User: The site on Rubrerythrin-1 from Clostridiaceae is mostly helical, with aromatic and methionine side chains lying among charged ones. How can a minibinder cover the greasy patches while accommodating the charges?

Target: MDLNLKGTKTEQNLYKTFAGESRARNKYTLYSEKARQQGYQYIASVFIETAMNELAHARRTFNDFLKLNKSTEENLMDAAMGEAFETEKLYKEFEETARKEGFIEVADFYKELREVEEEHKERFLSVLKNLKAGKMFRRDIPVKWHCMNCGYIHEGKEAPSPCPLCKFPQGYFEILCENYK

Starting binder: SQEATRLADAKLEELRSLFNAGEADLEQVFHRFRDFVMDNDFTEVEQFRFRKALSSLMYELAN

In silico complex, binder last:
Amino acid sequence: MDLNLKGTKTEQNLYKTFAGESRARNKYTLYSEKARQQGYQYIASVFIETAMNELAHARRTFNDFLKLNKSTEENLMDAAMGEAFETEKLYKEFEETARKEGFIEVADFYKELREVEEEHKERFLSVLKNLKAGKMFRRDIPVKWHCMNCGYIHEGKEAPSPCPLCKFPQGYFEILCENYK
Amino acid sequence: SQEATRLADAKLEELRSLFNAGEADLEQVFHRFRDFVMDNDFTEVEQFRFRKALSSLMYELAN
């Protein structure tokens, strides 16, 4: 069913619903953390379960009605642009305002937040560039490919298809990060 | 609001036309729309919605 929502009040309300459900999910996750710290593990589980329900409501809104979840390429571009929007003007202005109003710790938070979001933008753009260049599973020089399902390591220009050990698809390979050394 | 939606749609169509005429590239489309959003008193929800609309336009223009 192709709903013609563009320009309607219902479309505006669906965006409000997504915002509210998304806010509630994060809020209940944080409430769960407090409840766990206070020794109320059952209550914490109630908050986590409810947060998962809120995600289901947001998913229905975002995917099925608003149809905002697109191809991975489009979503990567959207994510990078969203990070750029926040870093290039929005959070810079928030930092400046907080500093002028004397909330130095909050201003410093926005400065650091902006730097993190810039790294997120660059990460999304780098992944998008590699995806468009056919480099997600192939590189110009041999590299170590690590299977995220079973841990198999293959050295070569291209990730196995399928994994020789667990038979999972090529999509489960990543370039090995040896951050444990 | 409906007025905010009309303003955003008009801006997006303006930027599409400039791109198609070779008078703006993708980076200029992004920056001009960002400035448009920041220069108007849109709600948080409206800003999110209009940013999603920009993303769709830019993806279309890039492909």
């Amino acid at each position: 069913m192709d709903l013609n929502l563009k320009g309607t009040k219902t479309e505006q309300n669906l965006y409000k619903t997504f915002a509210g459900e998304s806010r509630a999910r994060n809020k209940y996750t944080l409430y769960s953390e407090k409840a766990r710290q206070q020794g109320y593990q059952y209550i914490a589980s109630v908050f986590i379960e409810t947060a998962m329900n809120e995600l289901a409501h947001a998913r229905r809104t975002f995917n099925d009605f608003l149809k905002l979840n697109k191809s991975t390429e489009e979503n990567l571009m959207d994510a990078a642009m969203g990070e750029a929007f926040e870093t290039e003007k929005l959070y810079k202005e928030f930092e400046e305002t907080a500093r002028k109003e004397g909330f130095i710790e909050v201003a410093d938070f926005y400065k650091e937040l902006r730097e993190v979001e810039e790294e997120h933008k660059e990460r999304f753009l780098s992944v998008l560039k590699n995806l468009k260049a056919g480099k997600m599973f192939r590189r110009d020089i041999p590299v170590k490919w690590h299977c995220m399902n079973c841990g198999y390591i293959h050295e070569g220009k291209e990730a196995p298809s399928p994994c020789p050990l667990c038979k999972f698809p090529q999509g489960y390979f990543e370039i090995l990060c040896e951050n444990y050394k | 609001s409906q007025e905010a939606t009309r303003l955003a749609d008009a801006k997006l169509e303006e930027l599409r036309s400039l791109f198609n005429a070779g008078e703006a590239d993708l980076e200029q489309v992004f920056h001009r729309f960002r400035d448009f959003v920041m220069d108007n008193d849109f709600t948080e929800v409206e800003q999110f919605r209009f940013r999603k609309a920009l993303s769709s336009l830019m993806y279309e223009l890039a492909n």

Reply: The starting design uses its second and third helices. Binder Phe30 lies against target Met81, Ala84 and Phe85, binder Phe48 meets target Tyr15 and Phe18, and binder Lys52 and Ser55 engage target Asp78. All structures and outcomes here are computed predictions, not laboratory measurements.

User: What happens with binder substitutions Arg34 to Tyr, Val37 to Phe and Asn63 to Glu?

Reply: Predicted affinity is lower than for the start. Tyr34 reaches target Lys89 but gives up the salt bridge to target Glu88, while Phe37 touches only target Phe85, as valine does. The cost cannot be assigned to one substitution.

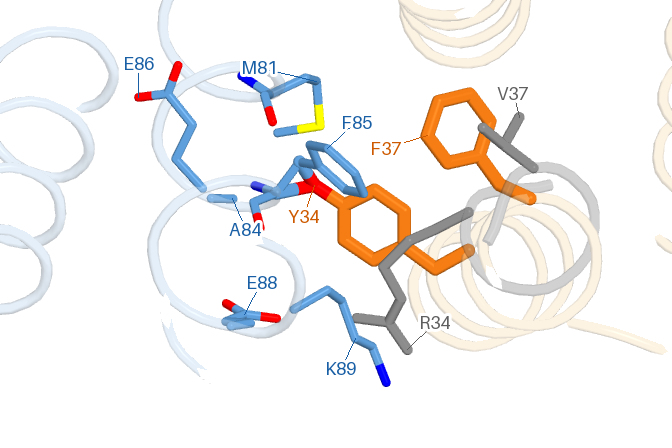
Arg34 to Tyr and Val37 to Phe near target Phe85 and Glu88, with old side chains gray, new ones orange and target residues blue. Dashes in these pictures mark polar contacts in a single prediction; the description keeps to bonds found in a majority of the models.

User: And Ser1 to Asn, Phe30 to Val and Arg34 to Phe?

Reply: Predicted binding is essentially unchanged. Phe34 covers target Ala84, Phe85 and Lys89, but the small Val30 loses its hold on the target, so gain and loss may cancel.

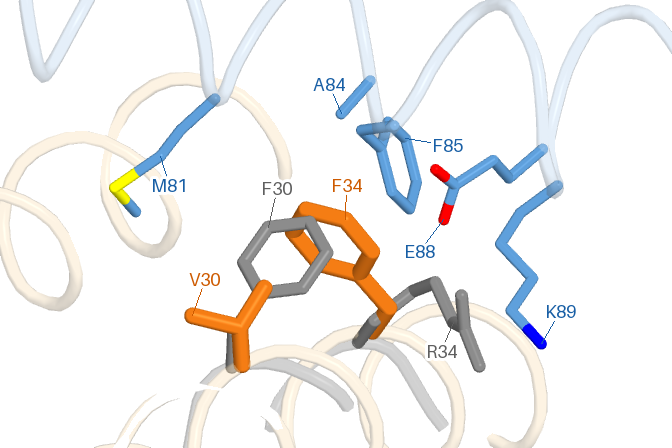
Arg34 to Phe and Phe30 to Val near target Ala84 and Phe85.

User: What about Phe30 to Arg alone?

Reply: This candidate scores about level with the start, which stays in place. Arg30 still touches target Met81 and trades packing against target Ala84 and Phe85 for a salt bridge to Glu88, apparently an even exchange.

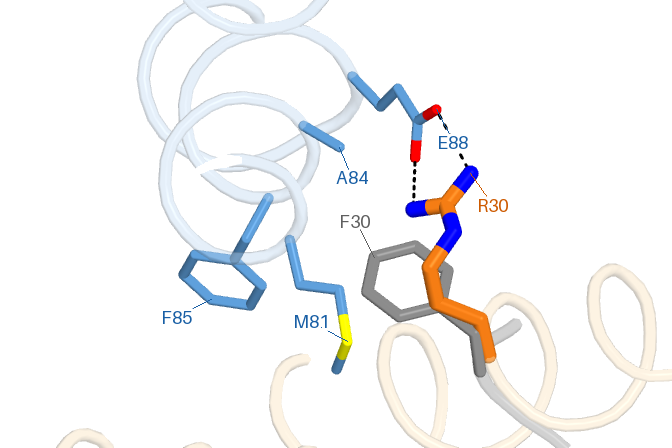
Phe30 to Arg near target Met81 and Glu88.

User: How do Phe30 to Asp, Phe48 to Leu and Arg49 to Glu fare?

Reply: Predicted binding is greatly reduced. No reliable bound arrangement emerges, so the new contacts are unknown. Removing two interface rings while adding acids near an acidic surface is a plausible cause.

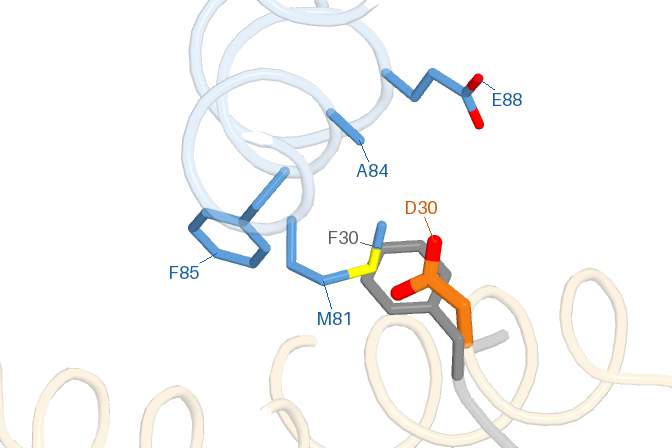
Phe30 to Asp with target Met81, Phe85 and Glu88.

User: Suppose Phe30 to Val comes with Lys52 to Arg?

Reply: The pair underperforms the start in silico. Arg52 keeps the salt bridge to target Asp78 and adds a hydrogen bond to the target's Leu68 backbone. Val30 only grazes target Met81, making lost packing the likelier culprit.

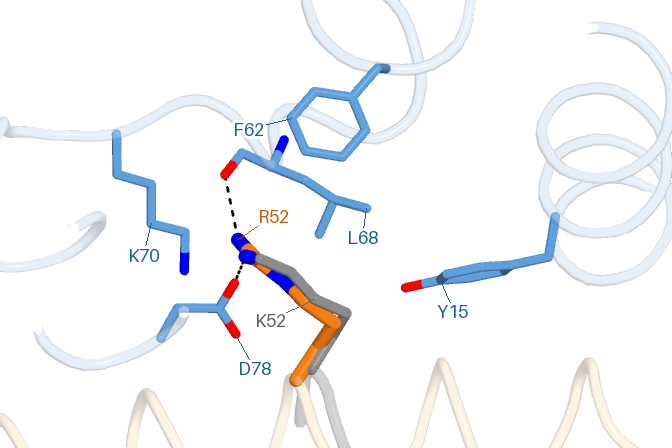
Lys52 to Arg near target Leu68 and Asp78.

User: And Phe30 to Arg with Arg34 to Phe?

Reply: Predicted affinity is higher, making this the best design so far. Ring and charge exchange jobs: Phe34 covers target Ala84, Phe85 and Lys89, while Arg30 takes over the bridge to target Glu88. Since Arg30 alone is neutral, as is the candidate with Phe34 and Val30, the two appear complementary.

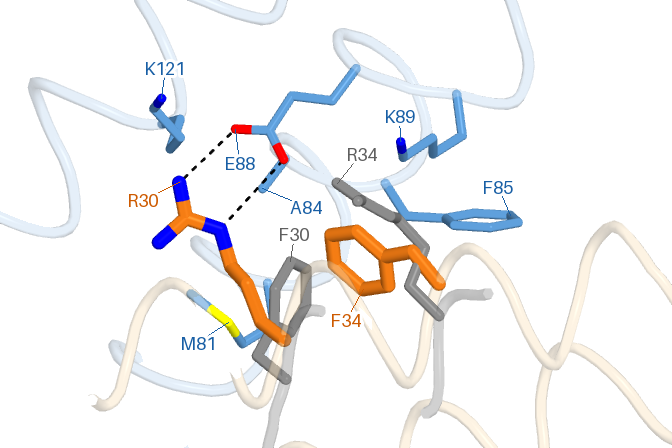
Phe30 to Arg and Arg34 to Phe near target Phe85 and Glu88.

User: From there, what do Val45 to Ile, Lys52 to Asn and Ser55 to Arg do?

Reply: The candidate scores far below the best design so far. Asn52 loses the salt bridge to target Asp78, and Arg55 forms one in place of serine's hydrogen bond. Moving the charge along the helix may be a poor substitute, though Ile45 changes too.

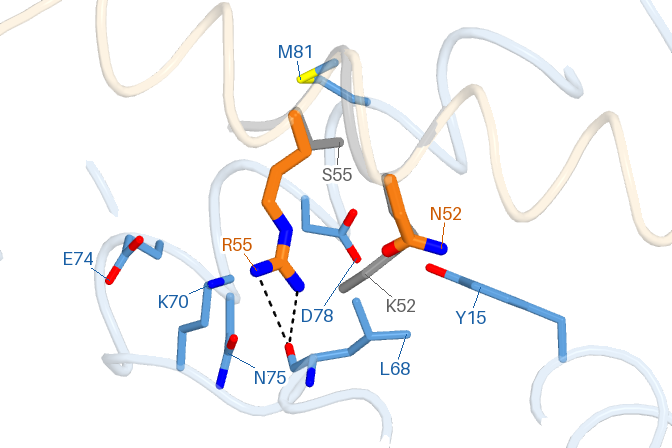
Ser55 to Arg and Lys52 to Asn near target Leu68 and Asp78.

User: What about Arg30 to His, Phe34 to Met and Arg49 to Tyr?

Reply: Predicted affinity is much lower. His30 lacks the bridge to target Glu88, and Met34 misses target Ala84. Tyr49 exchanges a salt bridge to target Glu11 for a hydrogen bond to target Lys6. Any of these losses could contribute.

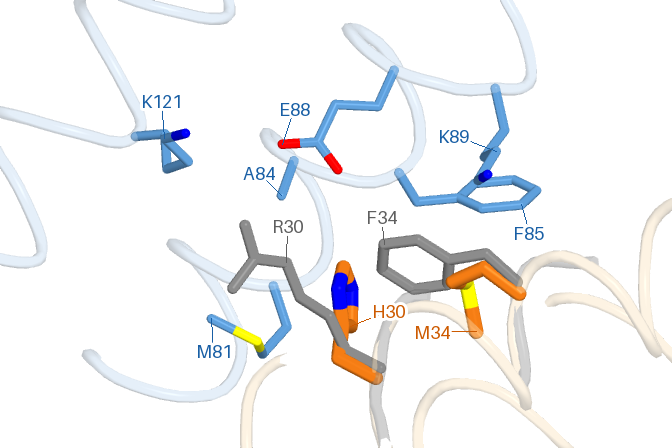
Arg30 to His and Phe34 to Met near target Ala84 and Glu88.

User: And Arg30 to Tyr with Arg51 to Met?

Reply: Predicted binding is sharply reduced. The binder cannot be placed with confidence, so contacts offer no explanation, although neutral tyrosine cannot reproduce the salt bridge to target Glu88.

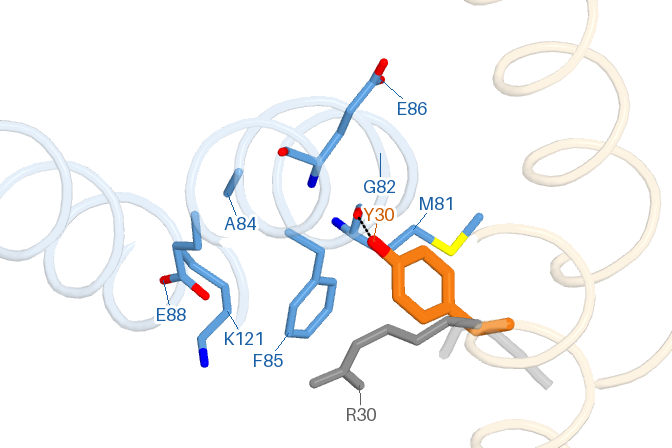
Arg30 to Tyr with target Met81 and Glu88.

User: How about Glu44 to Leu, Ser56 to Ala and Tyr59 to Ser?

Reply: This candidate underperforms by a wide margin in silico. Binder Tyr59 rests on target Glu73, Glu74 and Met77 and hydrogen-bonds to Glu73, whereas serine hardly reaches that patch. The other two positions have little contact to lose, which points toward the missing tyrosine.

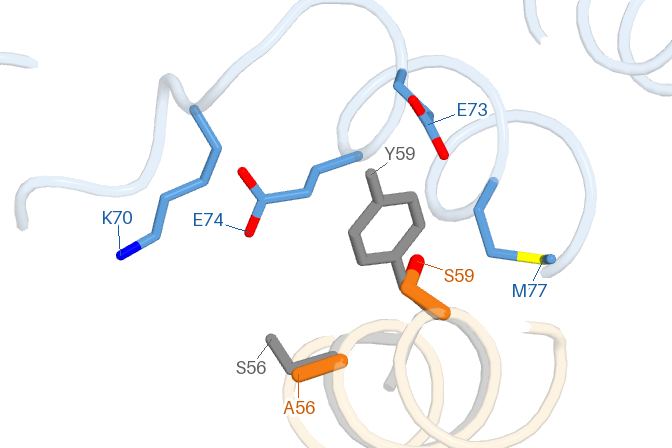
Tyr59 to Ser and Ser56 to Ala near target Lys70, Glu73 and Met77.

User: What does Leu54 to Phe do?

Reply: It scores above the best design so far and is carried forward. Leucine makes no lasting target contact in this background, while the larger ring reaches target Met81. Aromatic rings pack well against methionine, which probably explains the gain.

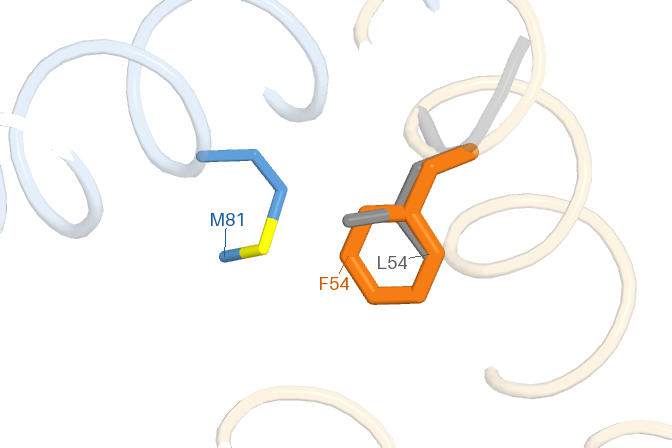
Leu54 to Phe near target Met81.

User: And Arg30 to Phe, Phe34 to Asp and Tyr59 to Phe?

Reply: Predicted affinity is lower. Phe30 forfeits the bridge to target Glu88, and Asp34 touches only target Phe85, a poor partner for a carboxylate. Phe59 keeps its packing but lacks the hydroxyl that bonds to target Glu73.

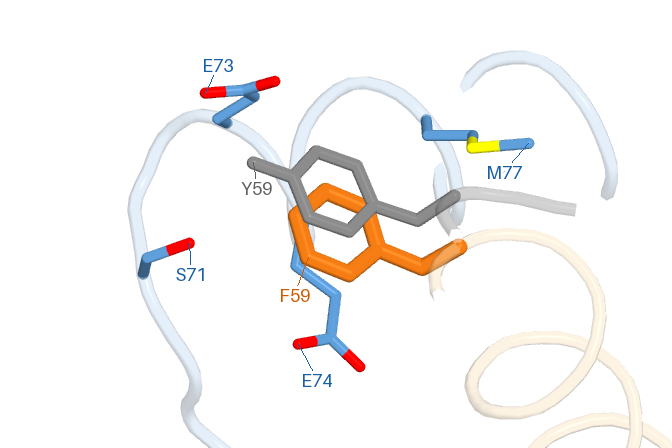
Tyr59 to Phe near target Glu73, Glu74 and Met77.

User: What about Arg49 to Met, Arg51 to Met and Lys52 to Arg?

Reply: Predicted binding is improved, and all three are kept. The contacts hardly explain why: Met49 still meets target Tyr15, Met51 meets target Phe85, and Arg52 retains lysine's bonds to target Leu68 and Asp78, while nearing the like charge of target Lys70. Methionine may suit those aromatic surfaces better than arginine, but no substitution is isolated.

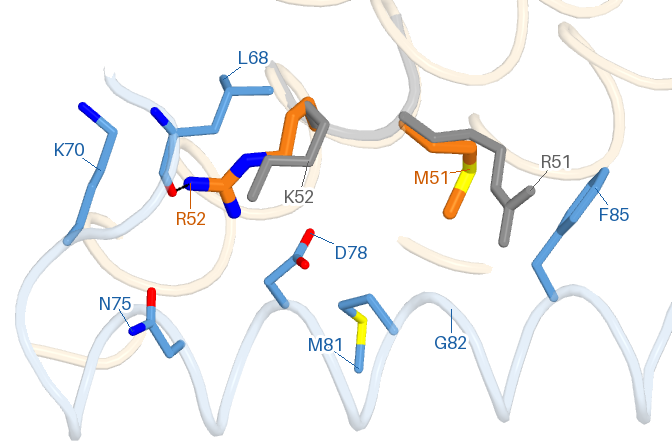
Lys52 to Arg and Arg51 to Met near target Leu68, Asp78 and Phe85.

User: How do Phe48 to Leu and Ser55 to Pro compare?

Reply: They score far below the best design so far. Leu48 keeps target Tyr15 but loses target Phe18. Pro55 cannot hydrogen-bond to target Asp78 and may also distort the binder's third helix.

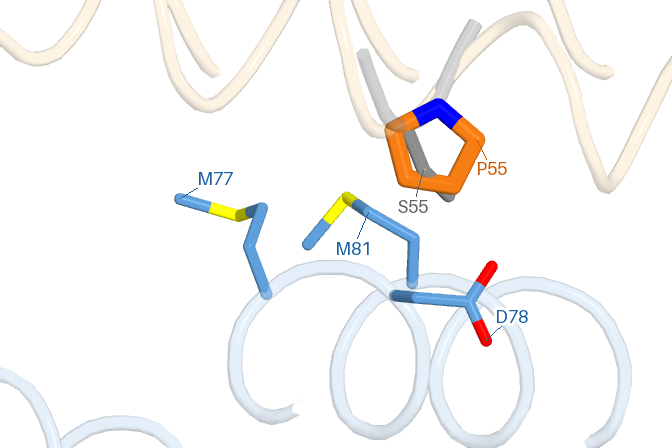
Ser55 to Pro near target Met77, Asp78 and Met81.

User: And Arg30 to Phe, Met51 to Arg and Arg52 to His?

Reply: Predicted affinity is far lower. Phe30 drops the bridge to target Glu88, and the shorter His52 loses both the bond to the target's Leu68 backbone and the bridge to Asp78. Binder Arg51 now pairs with that aspartate, apparently without making up the difference.

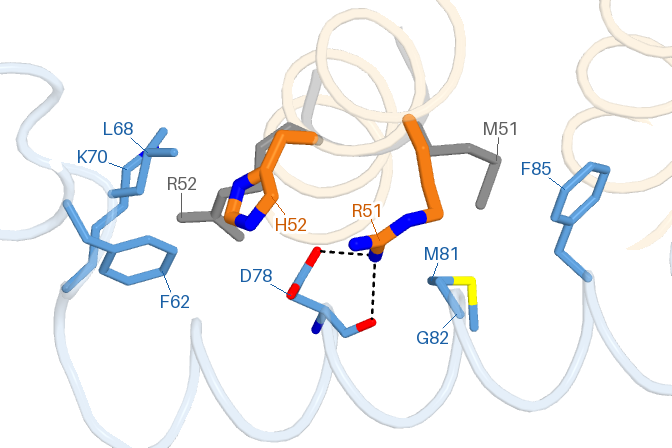
Arg52 to His and Met51 to Arg near target Leu68 and Asp78.

User: What happens with Asp9 to Thr, Arg52 to Asn and Asn63 to His?

Reply: The candidate underperforms in silico. Asn52 only brushes target Leu68 and Asp78, and His63 touches target Lys132 without asparagine's hydrogen bond. Binder position 9 is peripheral, so the lost polar bonds seem the likelier cause.

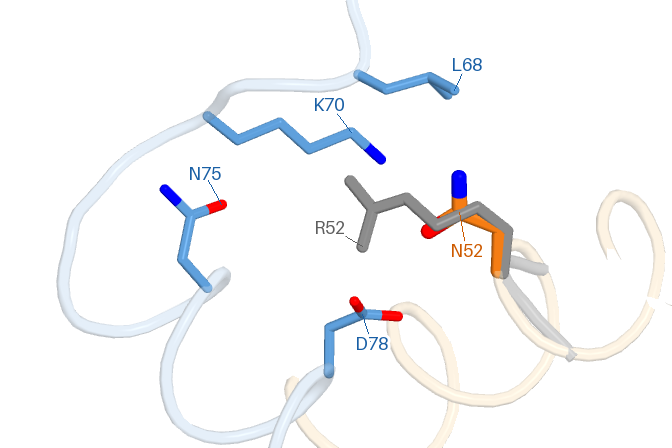
Arg52 to Asn near target Leu68 and Asp78.

User: And Ser55 to Tyr alone?

Reply: Predicted binding is reduced. Tyr55 gains packing against target Met81 and Gly82 and a backbone hydrogen bond, but loses serine's bond to target Asp78. Binder Arg52 also loses its bond to target Leu68, suggesting that the bulky ring disturbs this polar cluster.

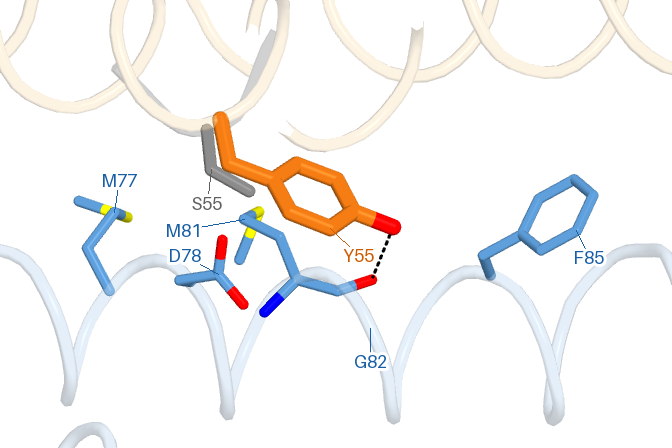
Ser55 to Tyr near target Asp78, Met81 and Gly82.

User: Which design is best overall?

Reply: The one carrying Phe30 to Arg, Arg34 to Phe, Arg49 to Met, Arg51 to Met, Lys52 to Arg and Leu54 to Phe. Its predicted affinity is far higher than the start's, and its interface is confidently modelled.

Final binder: SQEATRLADAKLEELRSLFNAGEADLEQVRHRFFDFVMDNDFTEVEQFMFMRAFSSLMYELAN

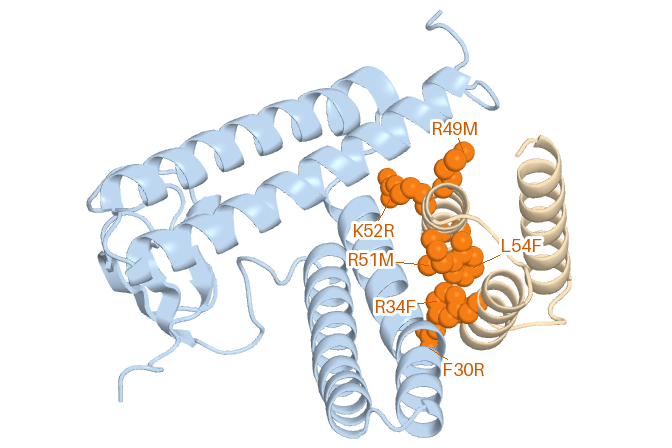
The final complex, with the target pale blue, the binder pale orange and substituted side chains as orange spheres.

User: So what does this target want from a binder?

Reply: The predictions favor hydrophobic cover bordered by well-placed polar groups. Binder Phe34 covers target Ala84 and Phe85, and binder Phe54 reaches target Met81. Binder Phe48 spans target Tyr15 and Phe18, while binder Tyr59 offers both ring and hydroxyl around target Glu73. Methionines at binder positions 49 and 51 fit the target's aromatic surfaces, though their separate contributions are unknown.

For the target's acids, the favored partners are binder Arg30 for Glu88, and binder Arg52 with the small Ser55 for Asp78. The predictions argue against bulk or proline at binder position 55, shorter neutral residues at 52, and losing the charge at 30 or the rings at 34, 48 and 59. Most of those warnings rest on combined substitutions, so they remain inferences.